Editing a minibinder against a bleomycin resistance protein

The target is a bleomycin resistance protein from Rhodospirillales, and the binder is a 72-residue minibinder.

Target sequence: MAAAPILRCRDIDRAERFYREVLGGTANWAWGEGNPGYRSVTVFGAELHLSSFAGDGAFGTAVYIRVDEVDAIAARIGSVAPDCIEHGPEDQPWGQRELYVRDPDNNQLRFGQAVGRAGTD

Starting binder, the first template: QKSPETSAEEDMKFILKLAEKLKKKLGMSDEDYEKLKKLIEKYPGSMAILLAGVEYLYPDKFNPAEFPGIFN

The structures are predicted, and the verdicts on binding come from interface scores computed on those structures, not from any measurement.

The first mutant carries the edit A48H, in the binder's third helix, and it is a poorer predicted binder than the template. In the template, A48 rests its small side chain against the target's Y38, while its backbone hydrogen-bonds to the target's D56. H48 keeps both contacts and also reaches the target's I6. The extra contact brings no predicted gain, perhaps because a larger, polar imidazole suits the greasy side chain of I6 less well than a methyl group suits this spot. A48 stays in the template.

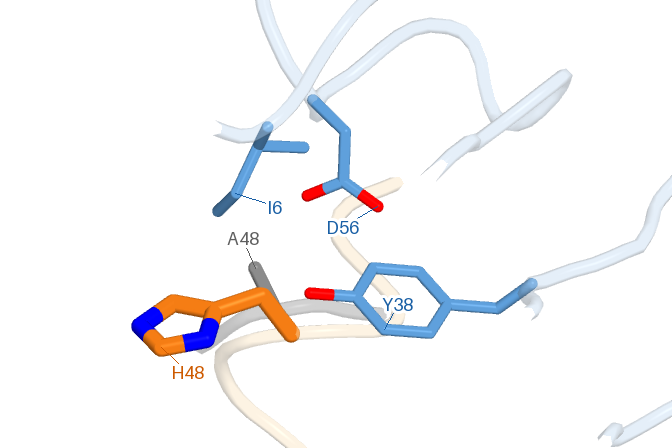
A48H, with the old side chain in gray, the new one in orange and the target's I6, Y38 and D56 in blue. Each close-up shows one of several predicted models, with close polar atoms joined by dashes; the text counts only contacts that most of the models share.

The same position is edited the other way in the next mutant, A48G, which removes the side chain altogether. This edit too is predicted to impair binding. G48 still makes the backbone hydrogen bond to the target's D56, but the packing against the target's Y38 is gone. The likely reason is the missing methyl group, which was the only part of A48's side chain available to cover that tyrosine. The template remains the starting design.

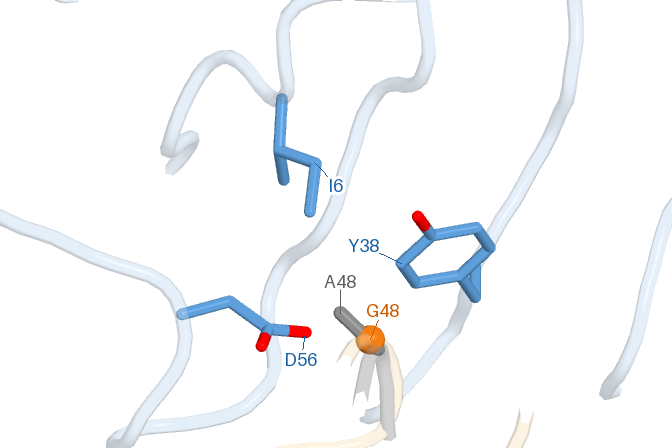
A48G beside the target's I6, Y38 and D56.

The next mutant combines three edits: I15Y in the first helix, S46N in the loop before the third helix, and F71Q in the fourth helix. Together they are predicted to be severely damaging. In the template, I15 packs on the target's F53, S46 packs on the target's G55 and hydrogen-bonds to its D56, and F71 lies against the target's W31 and G32. The mutant's predicted placement on the target is too uncertain for its new contacts to be read. Exchanging F71 for a polar amide may cost hydrophobic contact, but the result belongs to the three edits jointly, and none can be singled out. All three are dropped.

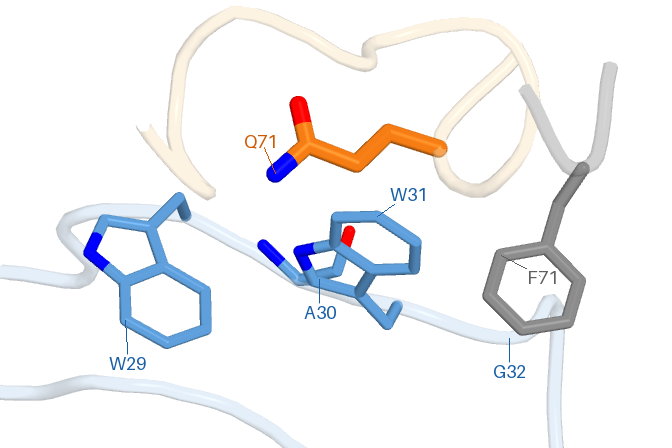
F71Q, laid onto the template's pose, near the target's W29, A30, W31 and G32.

M47H changes a residue at the start of the third helix, next to A48, and the mutant is expected to be a weaker binder. M47 sits among three aromatic residues of the target, W31, Y38 and F53, and its backbone hydrogen-bonds to the target's D56. H47 keeps every one of these contacts, so the list of contacts alone does not account for the loss. A plausible inference is that a polar ring is less at home than methionine's nonpolar chain in such a hydrophobic setting. The template keeps M47.

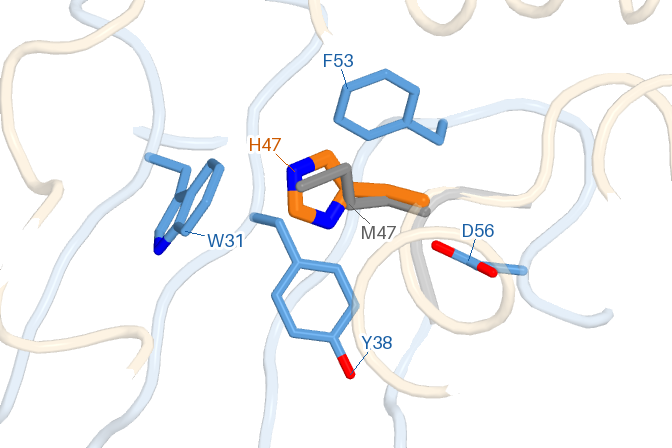
M47H among the target's W31, Y38, F53 and D56.

Three edits in the first helix come next: F14W, L18I and L22P. The combination is predicted to destabilize the complex strongly. In the template, F14 packs on the target's F53, L18 packs on the target's W31, and L22 only grazes that same tryptophan. The mutant has no reliable predicted placement, so its contacts cannot be compared. Proline is often disruptive within a helix, which makes L22P a reasonable suspect, but nothing here separates it from the other two edits. The template is again unchanged.

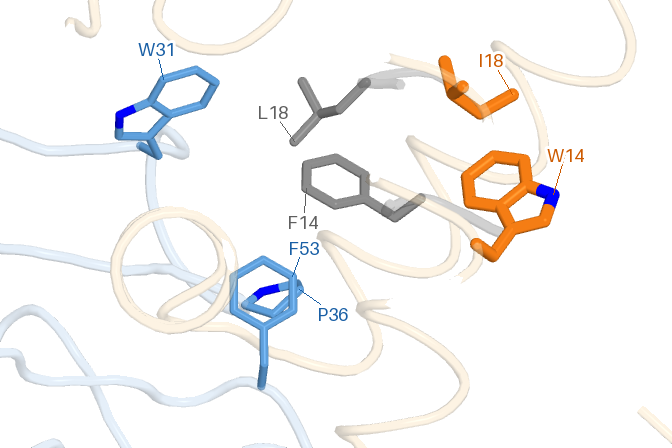
F14W and L18I, laid onto the template's pose, near the target's W31, P36 and F53.

The next mutant joins G45M and S46I, in the loop before the third helix, with P64L, at the start of the fourth. It is a far poorer predicted binder. G45 and the target's G55 are linked by a hydrogen bond between their backbones; S46 packs on G55 and hydrogen-bonds to the target's D56; P64 packs on the target's W29, and its backbone hydrogen-bonds to the target's W31. Where these contacts go in the mutant cannot be said, because its predicted pose is unreliable. Isoleucine cannot replace the side-chain hydrogen bonding that serine offers, which may contribute, although the share of each edit is unknown. None is carried forward.

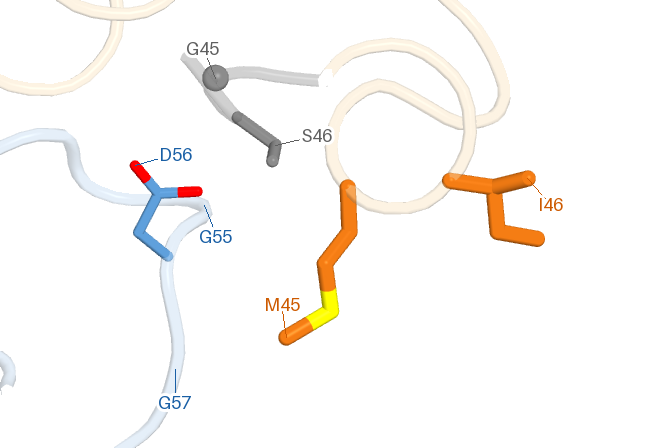
G45M and S46I, laid onto the template's pose, near the target's G55, D56 and G57.

A48E returns to the third helix and puts a negative charge where the alanine was. The mutant is predicted to bind less well than the template. Like histidine at this position, E48 touches the target's I6 as well as Y38 and keeps the backbone hydrogen bond to the target's D56. The charged side chain is probably a poor partner for the hydrophobic I6, and it also comes close to the acidic D56. A48 therefore stays.

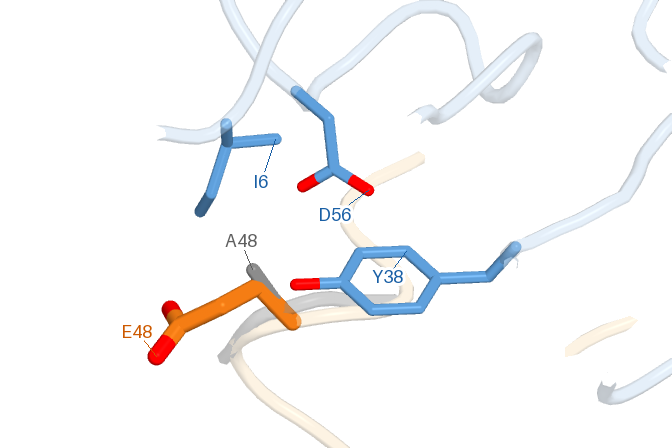
A48E beside the target's I6, Y38 and D56.

Another triple mutant carries D11Q and I15V in the first helix and F71N in the fourth. It is predicted to be tolerated, with binding about equal to the template's. The side chain of D11 hydrogen-bonds to the backbone of the target's A54 and packs on the target's P36 and F53; Q11 does all of this and also touches A54. V15 still packs on F53, as I15 did. N71, by contrast, loses the contacts that F71 made with the target's W31 and G32. The preserved contacts of the first two edits may explain why the set is tolerated, though a small gain from one edit could be hiding a small loss from another. With no clear advantage, the set is not adopted.

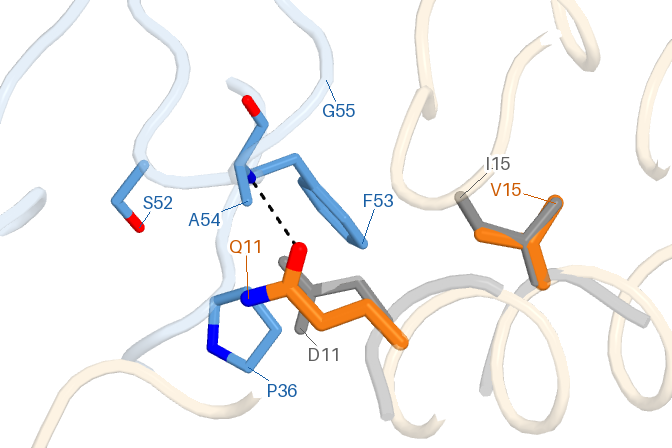
D11Q and I15V near the target's P36, S52, F53, A54 and G55.

D11F tests the first of those positions alone, with a large aromatic side chain in place of the acid. It is a poorer predicted binder. F11 packs on the target's P36, F53 and A54, but the side-chain hydrogen bond to the backbone of A54 disappears. Contacts also shift elsewhere: the binder's L51 and F62 come off the target's W31, and P64 loses its backbone hydrogen bond to that residue, while F14, A48 and F71 each gain a contact. The simplest inference is that added hydrophobic surface does not make up for the lost polar group. D11 is retained.

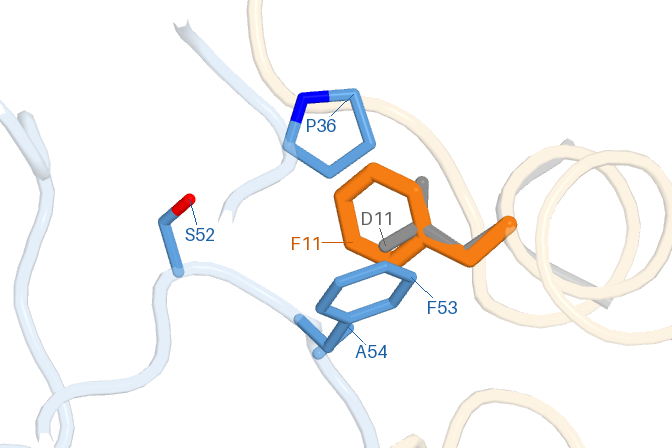
D11F near the target's P36, S52, F53 and A54.

With M47L, a nonpolar side chain replaces the methionine at the start of the third helix. Predicted binding is essentially unchanged. L47 packs on the same three target residues, W31, Y38 and F53, and keeps the backbone hydrogen bond to the target's D56. Leucine and methionine are both nonpolar and similar in size, which probably explains why they are interchangeable here when histidine is not. The template keeps its methionine.

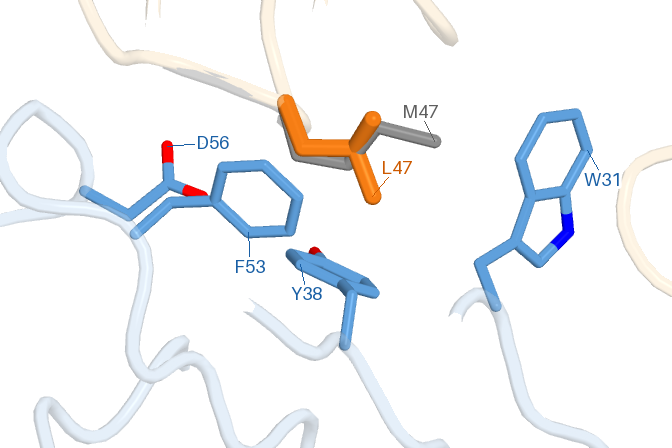
M47L among the target's W31, Y38, F53 and D56.

G45L gives the loop glycine a branched, hydrophobic side chain, and the mutant is expected to be a weaker binder. The hydrogen bond between the backbones of residue 45 and the target's G55 survives, and L45 adds packing on the target's A54. Yet the binder's D11 loses both its hydrogen bond to the backbone of A54 and its packing on the target's F53, and L51 loses the target's W31. The new bulk beside A54 may disturb the neighboring D11 contact, which would offset the small gains seen elsewhere. G45 stays.

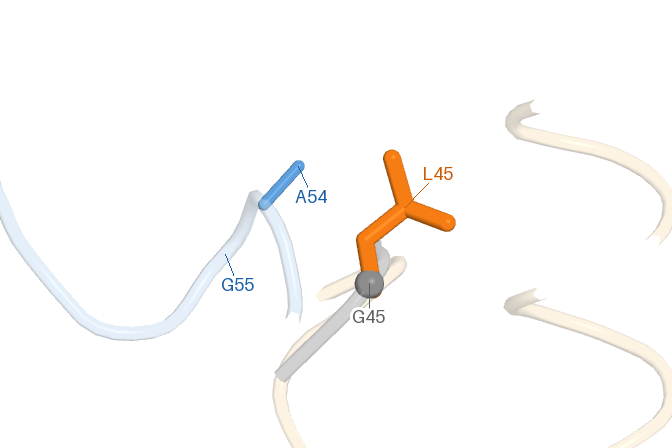
G45L near the target's A54 and G55.

P68A is an edit in the fourth helix, and it is predicted to be advantageous. In the template, P68 barely reaches the target's A30. A68 instead packs on the target's W31, the broad aromatic residue that many of the binder's hydrophobic side chains already share. The small, nonpolar alanine seems to suit that surface, and the added contact is a likely source of the gain. P68A is carried forward, so every later mutant contains it.

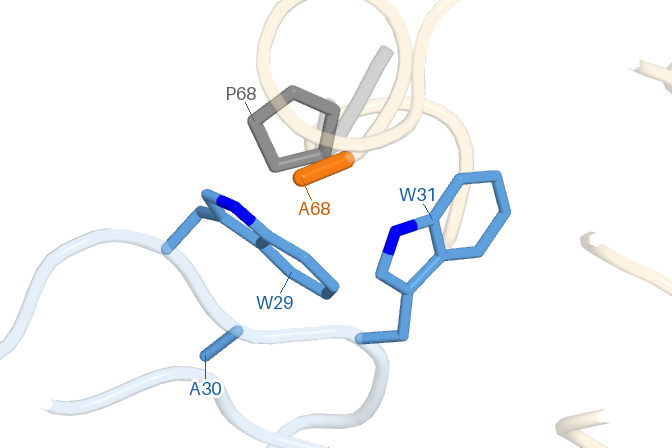
P68A near the target's W29, A30 and W31.

On this updated template, E5M changes a residue in the loop ahead of the first helix. The mutant is predicted to bind about as well as the template. E5 lies at the margin of the interface, only just reaching the target's R10, whereas M5 packs on both R10 and the target's F59. The gain in nonpolar contact may be balanced by losing a negative charge close to a positively charged arginine. E5 is kept.

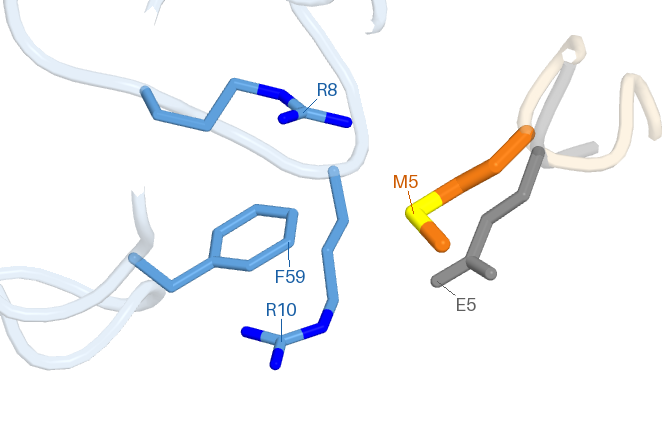
E5M near the target's R8, R10 and F59.

I15Y now appears by itself, and this single edit is predicted to be very damaging. I15 packs on the target's F53; Y15 makes no lasting contact with the target at all. The binder's N-terminal loop picks up contacts with the target's R10, N35 and P36, but L22 leaves the target's W31, L51 leaves W29 and F71 leaves G32. A tyrosine is larger than isoleucine and carries a polar hydroxyl, so it probably does not fit where the smaller aliphatic chain does. The template holds on to I15.

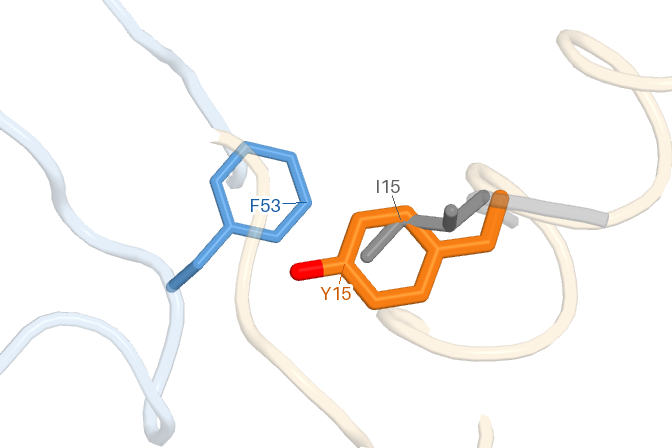
I15Y near the target's F53.

The next mutant gathers three edits near the N-terminus: Q1S, E5M and A8K. Its predicted binding is level with the template's. Residue 1 has no steady contact with the target before or after the edit. M5 again packs on the target's R10 and F59, and K8 now packs on the target's A54 and G55, which A8 hardly met. These extra contacts at the rim bring no clear predicted benefit, possibly because a long, flexible lysine gains little from such small neighbors. The template does not change.

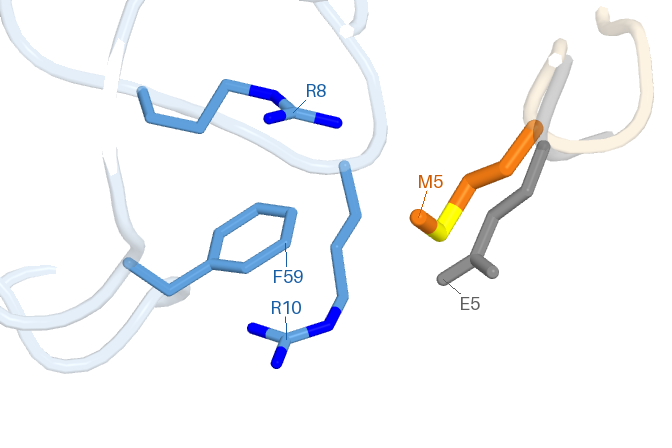
E5M, from the mutant that also carries Q1S and A8K, near the target's R8, R10 and F59.

S46Y puts a large aromatic side chain in the loop before the third helix, and it is predicted to impair binding severely. S46 packs on the target's G55 and hydrogen-bonds to its D56. Y46 packs on both residues but no longer makes that hydrogen bond. Two contacts in the third helix go as well, A48 with the target's Y38 and L51 with the target's W29. Tyrosine's bulk probably does not fit where compact serine does. S46 is retained.

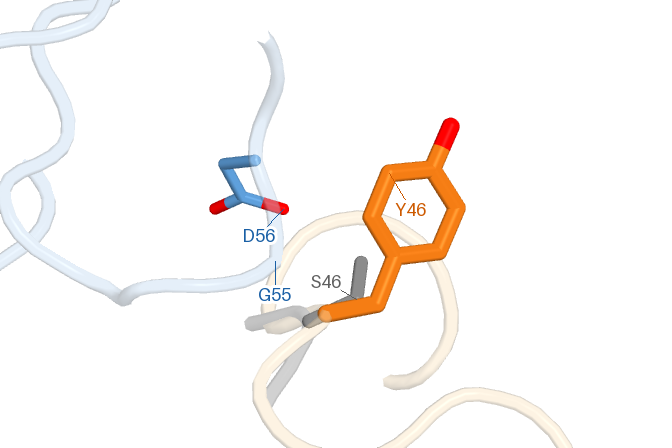
S46Y near the target's G55 and D56.

The last mutant combines S3N in the N-terminal loop with F14T and I15L in the first helix. It is a better predicted binder than the template. N3 loses the faint contact S3 had with the target's R10, and T14 gives up the packing of F14 on the target's P36 and F53. L15 still packs on F53. Elsewhere, the binder's F71 gains F53 and N72 gains the target's E33, while L22 leaves W31. Leucine is a natural substitute for isoleucine against F53, but the improvement cannot be assigned to any one of the three edits. All three are carried forward together.

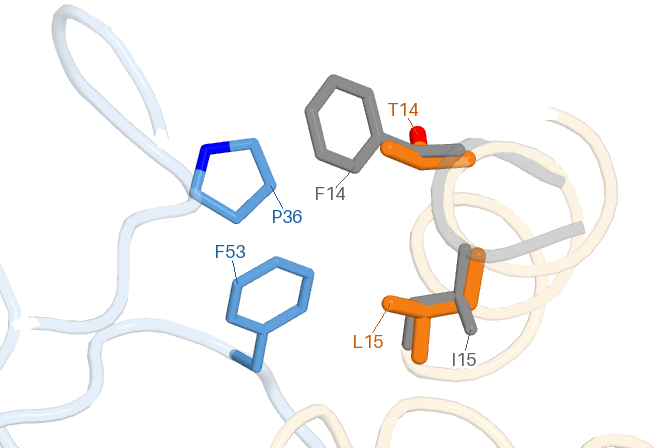
F14T and I15L near the target's P36 and F53.

This mutant is the best design overall, and it is predicted to bind much better than the starting one. It differs by four edits: S3N, F14T, I15L and P68A.

Final binder: QKNPETSAEEDMKTLLKLAEKLKKKLGMSDEDYEKLKKLIEKYPGSMAILLAGVEYLYPDKFNPAEFAGIFN

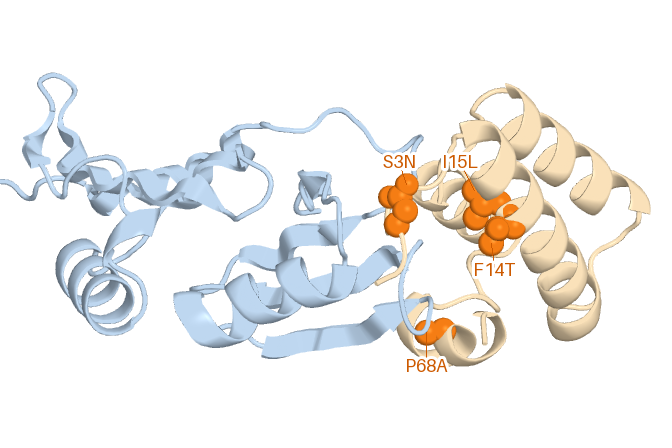
The whole final complex, with the target in pale blue, the binder in pale orange and the side chains that differ from the start as orange spheres.

The predictions favor a binder that covers the target's aromatic surface, formed by W29, W31, Y38 and F53, with nonpolar side chains, and that meets the nearby loop from A54 to D56 with small, well-placed polar groups. In the third helix, position 47 favors a flexible nonpolar residue such as methionine or leucine over histidine, and position 48 favors alanine: glycine gives too little contact, while histidine and glutamate appear too large or too polar. In the fourth helix, alanine at 68 is favored over proline because it adds contact with W31.

In the first helix, position 15 calls for an aliphatic side chain facing F53. Tyrosine there is predicted to be very damaging; valine and leucine appear only in combinations, but both combinations hold up. Position 11 needs a side chain that can hydrogen-bond to the backbone of A54. Aspartate does this, glutamine does so within a tolerated set, and phenylalanine does not. In the loop, glycine at 45 is favored over leucine, and serine at 46 over tyrosine; the other changes tried at these two positions came only in damaging groups, so their own effects remain uncertain.

Some contacts matter less than they seem to. Methionine at 5 adds packing without a predicted gain, and the contacts of F14 and F71 were each lost in a combination that was not predicted to bind worse. What to avoid, then, is bulk beside G55, charge or extra polarity at position 48, and the exchange of a working hydrogen bond for more hydrophobic surface.